User: What surface does this 80-residue minibinder cover on its target, the ribosomal processing cysteine protease Prp from Vagococcus?

Target: MIIANFKEANNRYTFSITGHANFDDIGKDIVCAAVSVLTTAIVNEVNRFGVMHENNDESISFSFIAVQTSQSPTDCHLYRLYEMLKENLQEIERQYPENMKVVLE

Starting binder: QMRFPPSSDFSRAVEDAFLEAAADYAAERASGGDDDDDLRRRMKRRFVSVLSDNLPDVFPDVDPDELADILVDAILKALN

Advisor: It mainly covers the target helix from I30 to R48, using its own first and third helices. The third also reaches target E87 and E91, while binder F4 sits against target I17, T39 and I60. All structures and binding effects here are computed predictions, not laboratory measurements.

User: In the first round, does S11G reduce the binder's affinity?

Advisor: No, it raises predicted affinity, and this variant becomes the parent sequence for further edits. In the first helix, glycine keeps serine's backbone hydrogen bond to target N44, and binder V14 gains contact with target T40. Removing the side chain may let the helices settle closer.

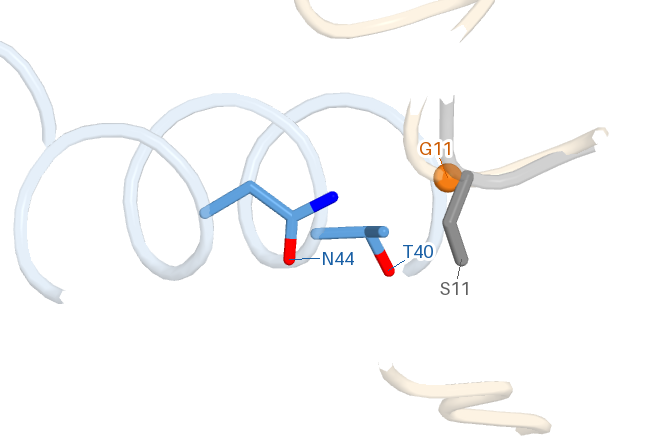
S11G near target T40 and N44, with the old side chain gray, the new orange and target residues blue. Only one of the repeated predictions is pictured each time, with dashes for its possible hydrogen bonds; the text follows the consensus of the predictions, so the two can differ.

User: I only have budget for variants that improve binding. Does G11R qualify?

Advisor: It doesn't; predicted binding goes down. Arginine touches target T40, but the backbone bond to target N44 disappears, as does binder V14's contact with T40. This spot seems to suit a small residue.

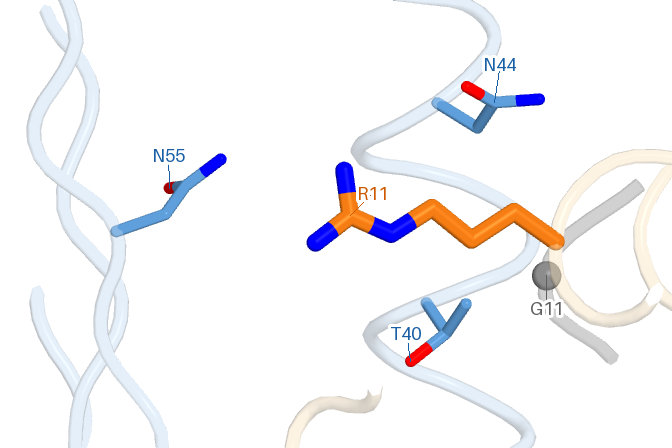
G11R with target T40, N44 and N55.

User: Would I70M be preferred over the parent sequence?

Advisor: No, the parent is predicted to bind better. In the third helix, methionine keeps isoleucine's contacts with target I30 and Y96 and adds A34. However, binder V14 and L19 lose contacts, perhaps outweighing that gain.

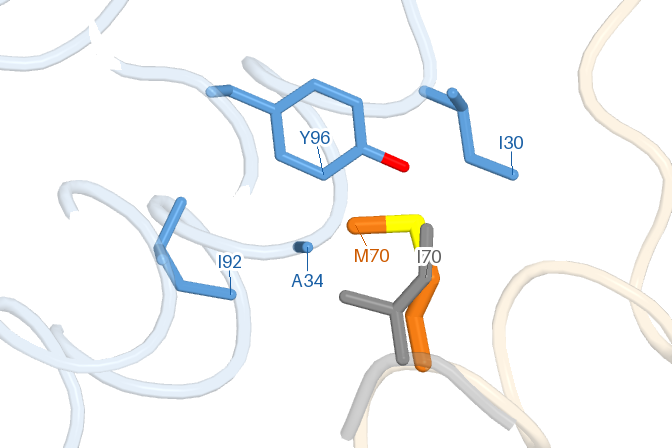
I70M with target I30, A34, I92 and Y96.

User: Does A78I retain, exceed or fall short of the parent's binding?

Advisor: It falls far short in the prediction. Alanine, late in the third helix, rests against target E87. Isoleucine also reaches target N88, but binder I75 leaves target L38, suggesting that the bulk displaces the helix.

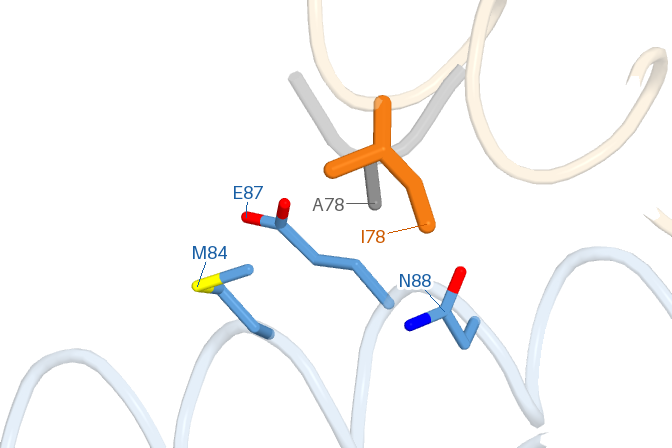
A78I with target M84, E87 and N88.

User: Does E15Y retain less affinity than the parent?

Advisor: No, modelled affinity is about the same, so the parent stays. This first-helix glutamate forms a salt bridge with target R48 but lies near the like-charged target E45. Tyrosine gives up both attraction and repulsion, lying against target E45 and L81, and these changes may cancel.

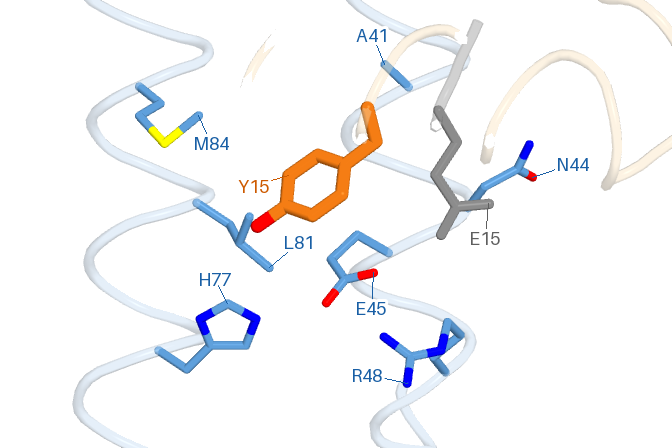
E15Y with target residues including E45, R48 and L81.

User: Does A74P reduce affinity?

Advisor: Yes, predicted affinity drops sharply. Alanine touches target E91, and proline adds target N88 and I92. But proline lacks the backbone hydrogen needed for helical bonding, so it probably strains the third helix.

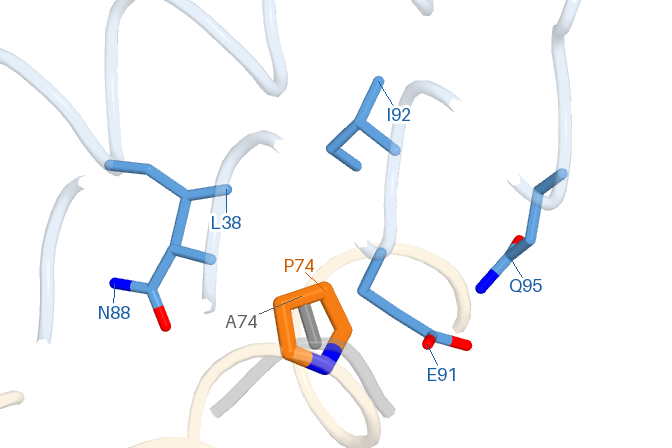
A74P with target residues including N88, E91 and I92.

User: Does L67T earn a place in my budget?

Advisor: No, computed binding declines. Leucine in the third helix covers target I30, A33 and A34, whereas threonine no longer reaches I30. A shorter, more polar side chain likely suits this hydrophobic patch less well.

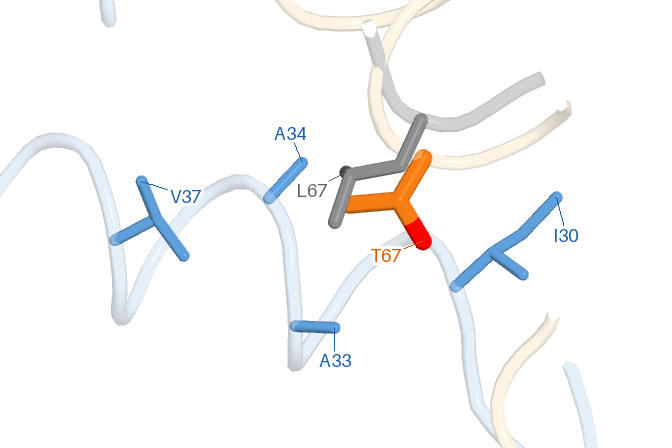
L67T with target I30, A33, A34 and V37.

User: Would R3Q be preferred for engaging the target?

Advisor: No, the prediction favors the parent. In the binder's opening loop, arginine has a backbone hydrogen bond to target S36, which glutamine only grazes. Binder M2 also loses target G19 and C32, so the loop may have shifted.

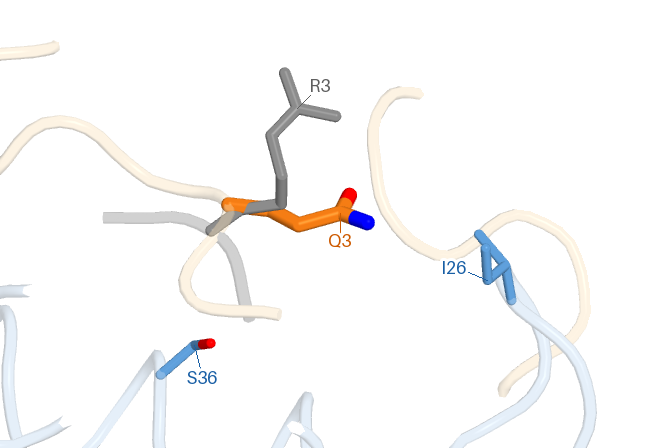
R3Q with target I26 and S36.

User: How does V62D measure up to the parent sequence?

Advisor: Its predicted binding falls far short. Valine, in the loop before the third helix, nestles against target K28, I30 and A33. Aspartate hydrogen-bonds to the backbone of I30 but loses A33, and partly burying a charge probably costs more than that bond returns.

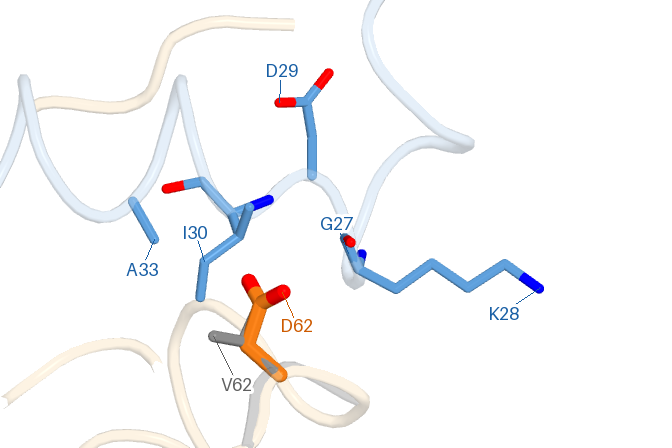
V62D with target residues including K28, I30 and A33.

User: Does E66F hold less affinity than the parent?

Advisor: Yes, far less is predicted. This third-helix glutamate hardly meets target I30. Phenylalanine leans on it while binder V62 loses its own contact there, so the ring may displace a more useful partner.

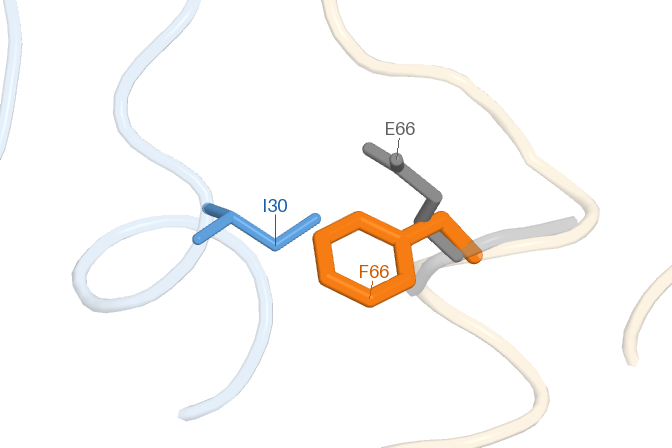
E66F with target I30.

User: Does A78R lower affinity?

Advisor: Yes, modelled affinity falls steeply. Where alanine simply touches target E87, arginine forms a salt bridge with it, contacts target M84 and hydrogen-bonds to target N88. Binder M2, V14 and I70 lose contacts, though. Together with A78I, this suggests there is little room here.

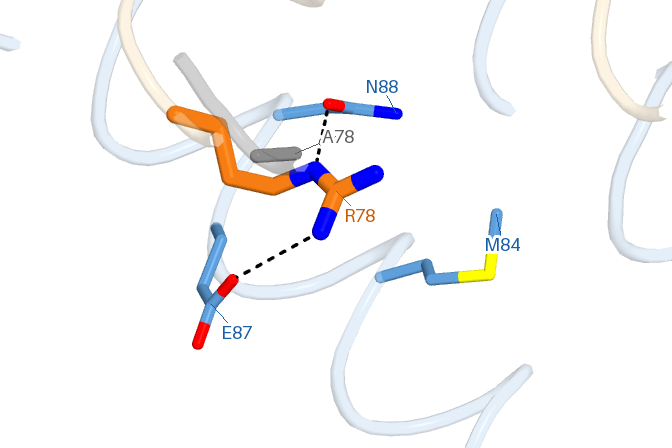
A78R with target M84, E87 and N88.

User: Does L19Y qualify as an improvement?

Advisor: It doesn't; expected binding goes down. Leucine in the first helix lies against target E45, which tyrosine only brushes. The larger, stiffer ring may fit this surface poorly.

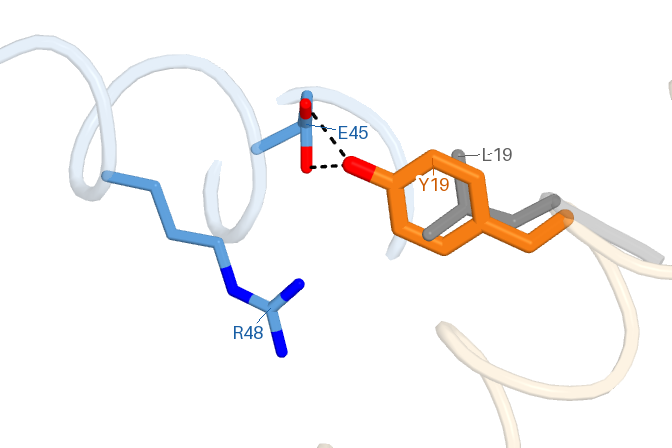
L19Y with target E45 and R48.

User: Would you choose E15R over the parent?

Advisor: Yes, it is predicted to bind better, making S11G/E15R the parent sequence. Arginine keeps glutamate's contacts with target N44, E45 and R48, adds target A41 and hydrogen-bonds to N44, although binder G11 loses its bond there. The salt bridge to R48 becomes a like-charge pairing, but the added contacts and relief of repulsion from E45 plausibly outweigh that.

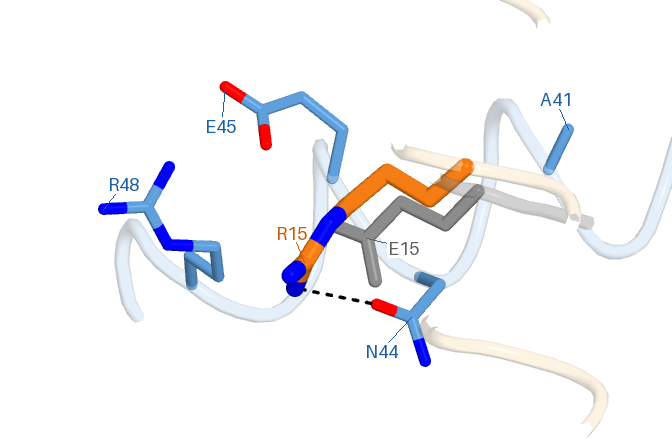
E15R with target A41, N44, E45 and R48.

User: Does R3L match, exceed or trail this parent?

Advisor: It roughly matches it in predicted binding and is not carried forward. The backbone bond to target S36 gives way to contact with target I60. That hydrophobic contact may supply compensation that glutamine lacks, although the two edits have different parents.

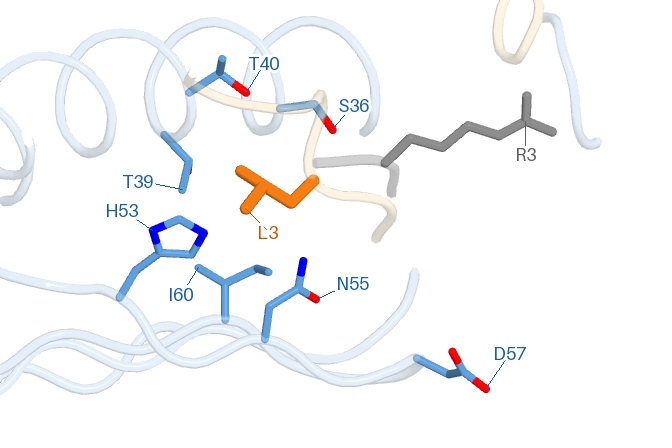
R3L with target residues including S36 and I60.

User: Does M2S leave the binder with less affinity?

Advisor: No, it is predicted to hold more, and the edit is kept. Methionine in the opening loop contacts target I2, I17, T18, C32 and V35, whereas serine hydrogen-bonds to the backbone of target N56. Binder R3 gains a bond to the backbone of target G19, and binder P6 meets target N44 and I60. The benefit may come from the whole loop repositioning.

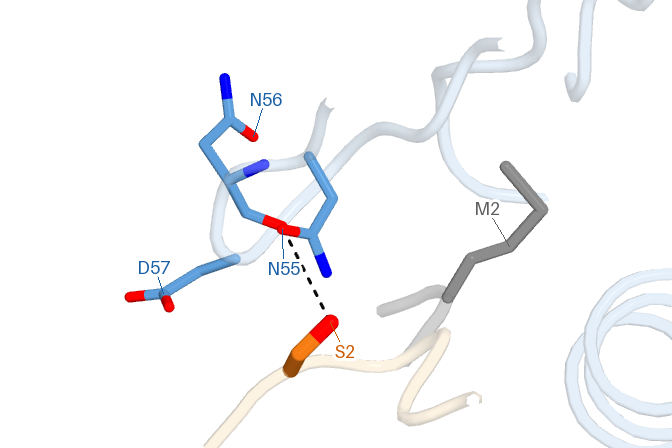
M2S with target N55, N56 and D57, the old binder laid onto the new pose.

User: Does L71V reduce affinity?

Advisor: No, predicted affinity is about level, and the parent stays. Leucine in the third helix contacts target A34, V37 and L38. Valine loses L38, but binder I75 picks it up, which may compensate.

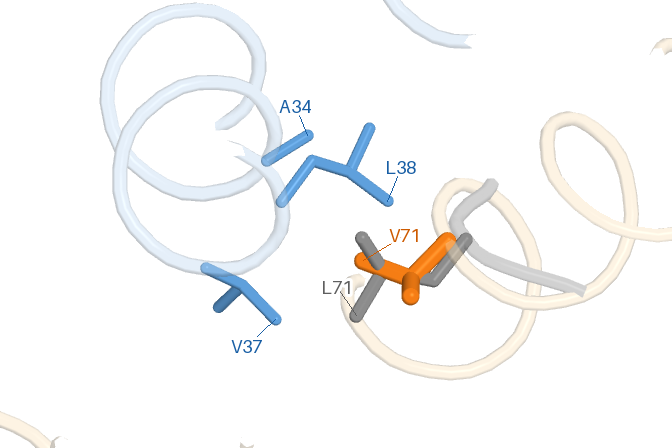
L71V with target A34, V37 and L38.

User: Which design is best overall?

Advisor: M2S/S11G/E15R, which is predicted to bind far better than the start and has a confidently modelled interface.

Its sequence: QSRFPPSSDFGRAVRDAFLEAAADYAAERASGGDDDDDLRRRMKRRFVSVLSDNLPDVFPDVDPDELADILVDAILKALN

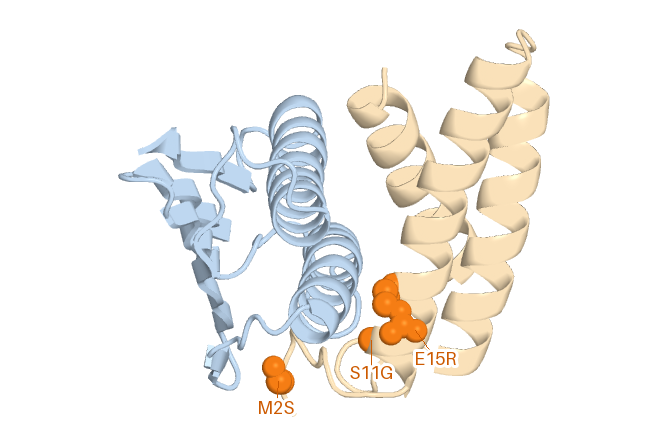
The final complex, with the target pale blue, the binder pale orange and the M2S/S11G/E15R side chains as orange spheres.

User: What does this target want from a binder?

Advisor: The predictions favor hydrophobic cover along the target helix that begins at I30. Binder V62, L67 and I70 gather around its start, and F10, V14, F18 and L71 cover the stretch from target V37 to I42, with valine tolerated at binder position 71. Binder F4 bridges that helix and the target's strands. The roles of F4, F10, V14 and F18 rest on contacts alone, since no round edits them.

On the binder, they also favor serine at 2 for hydrogen bonding, glycine at 11, arginine at 15 to reach target N44, and small alanines at 74 and 78. They disfavor bulk at 11 or 78, proline at 74, aspartate at 62, threonine at 67, glutamine at 3, methionine at 70, and the aromatic rings tried at 19 and 66. Extra contacts at one position often accompany weaker predicted binding when contacts elsewhere are lost.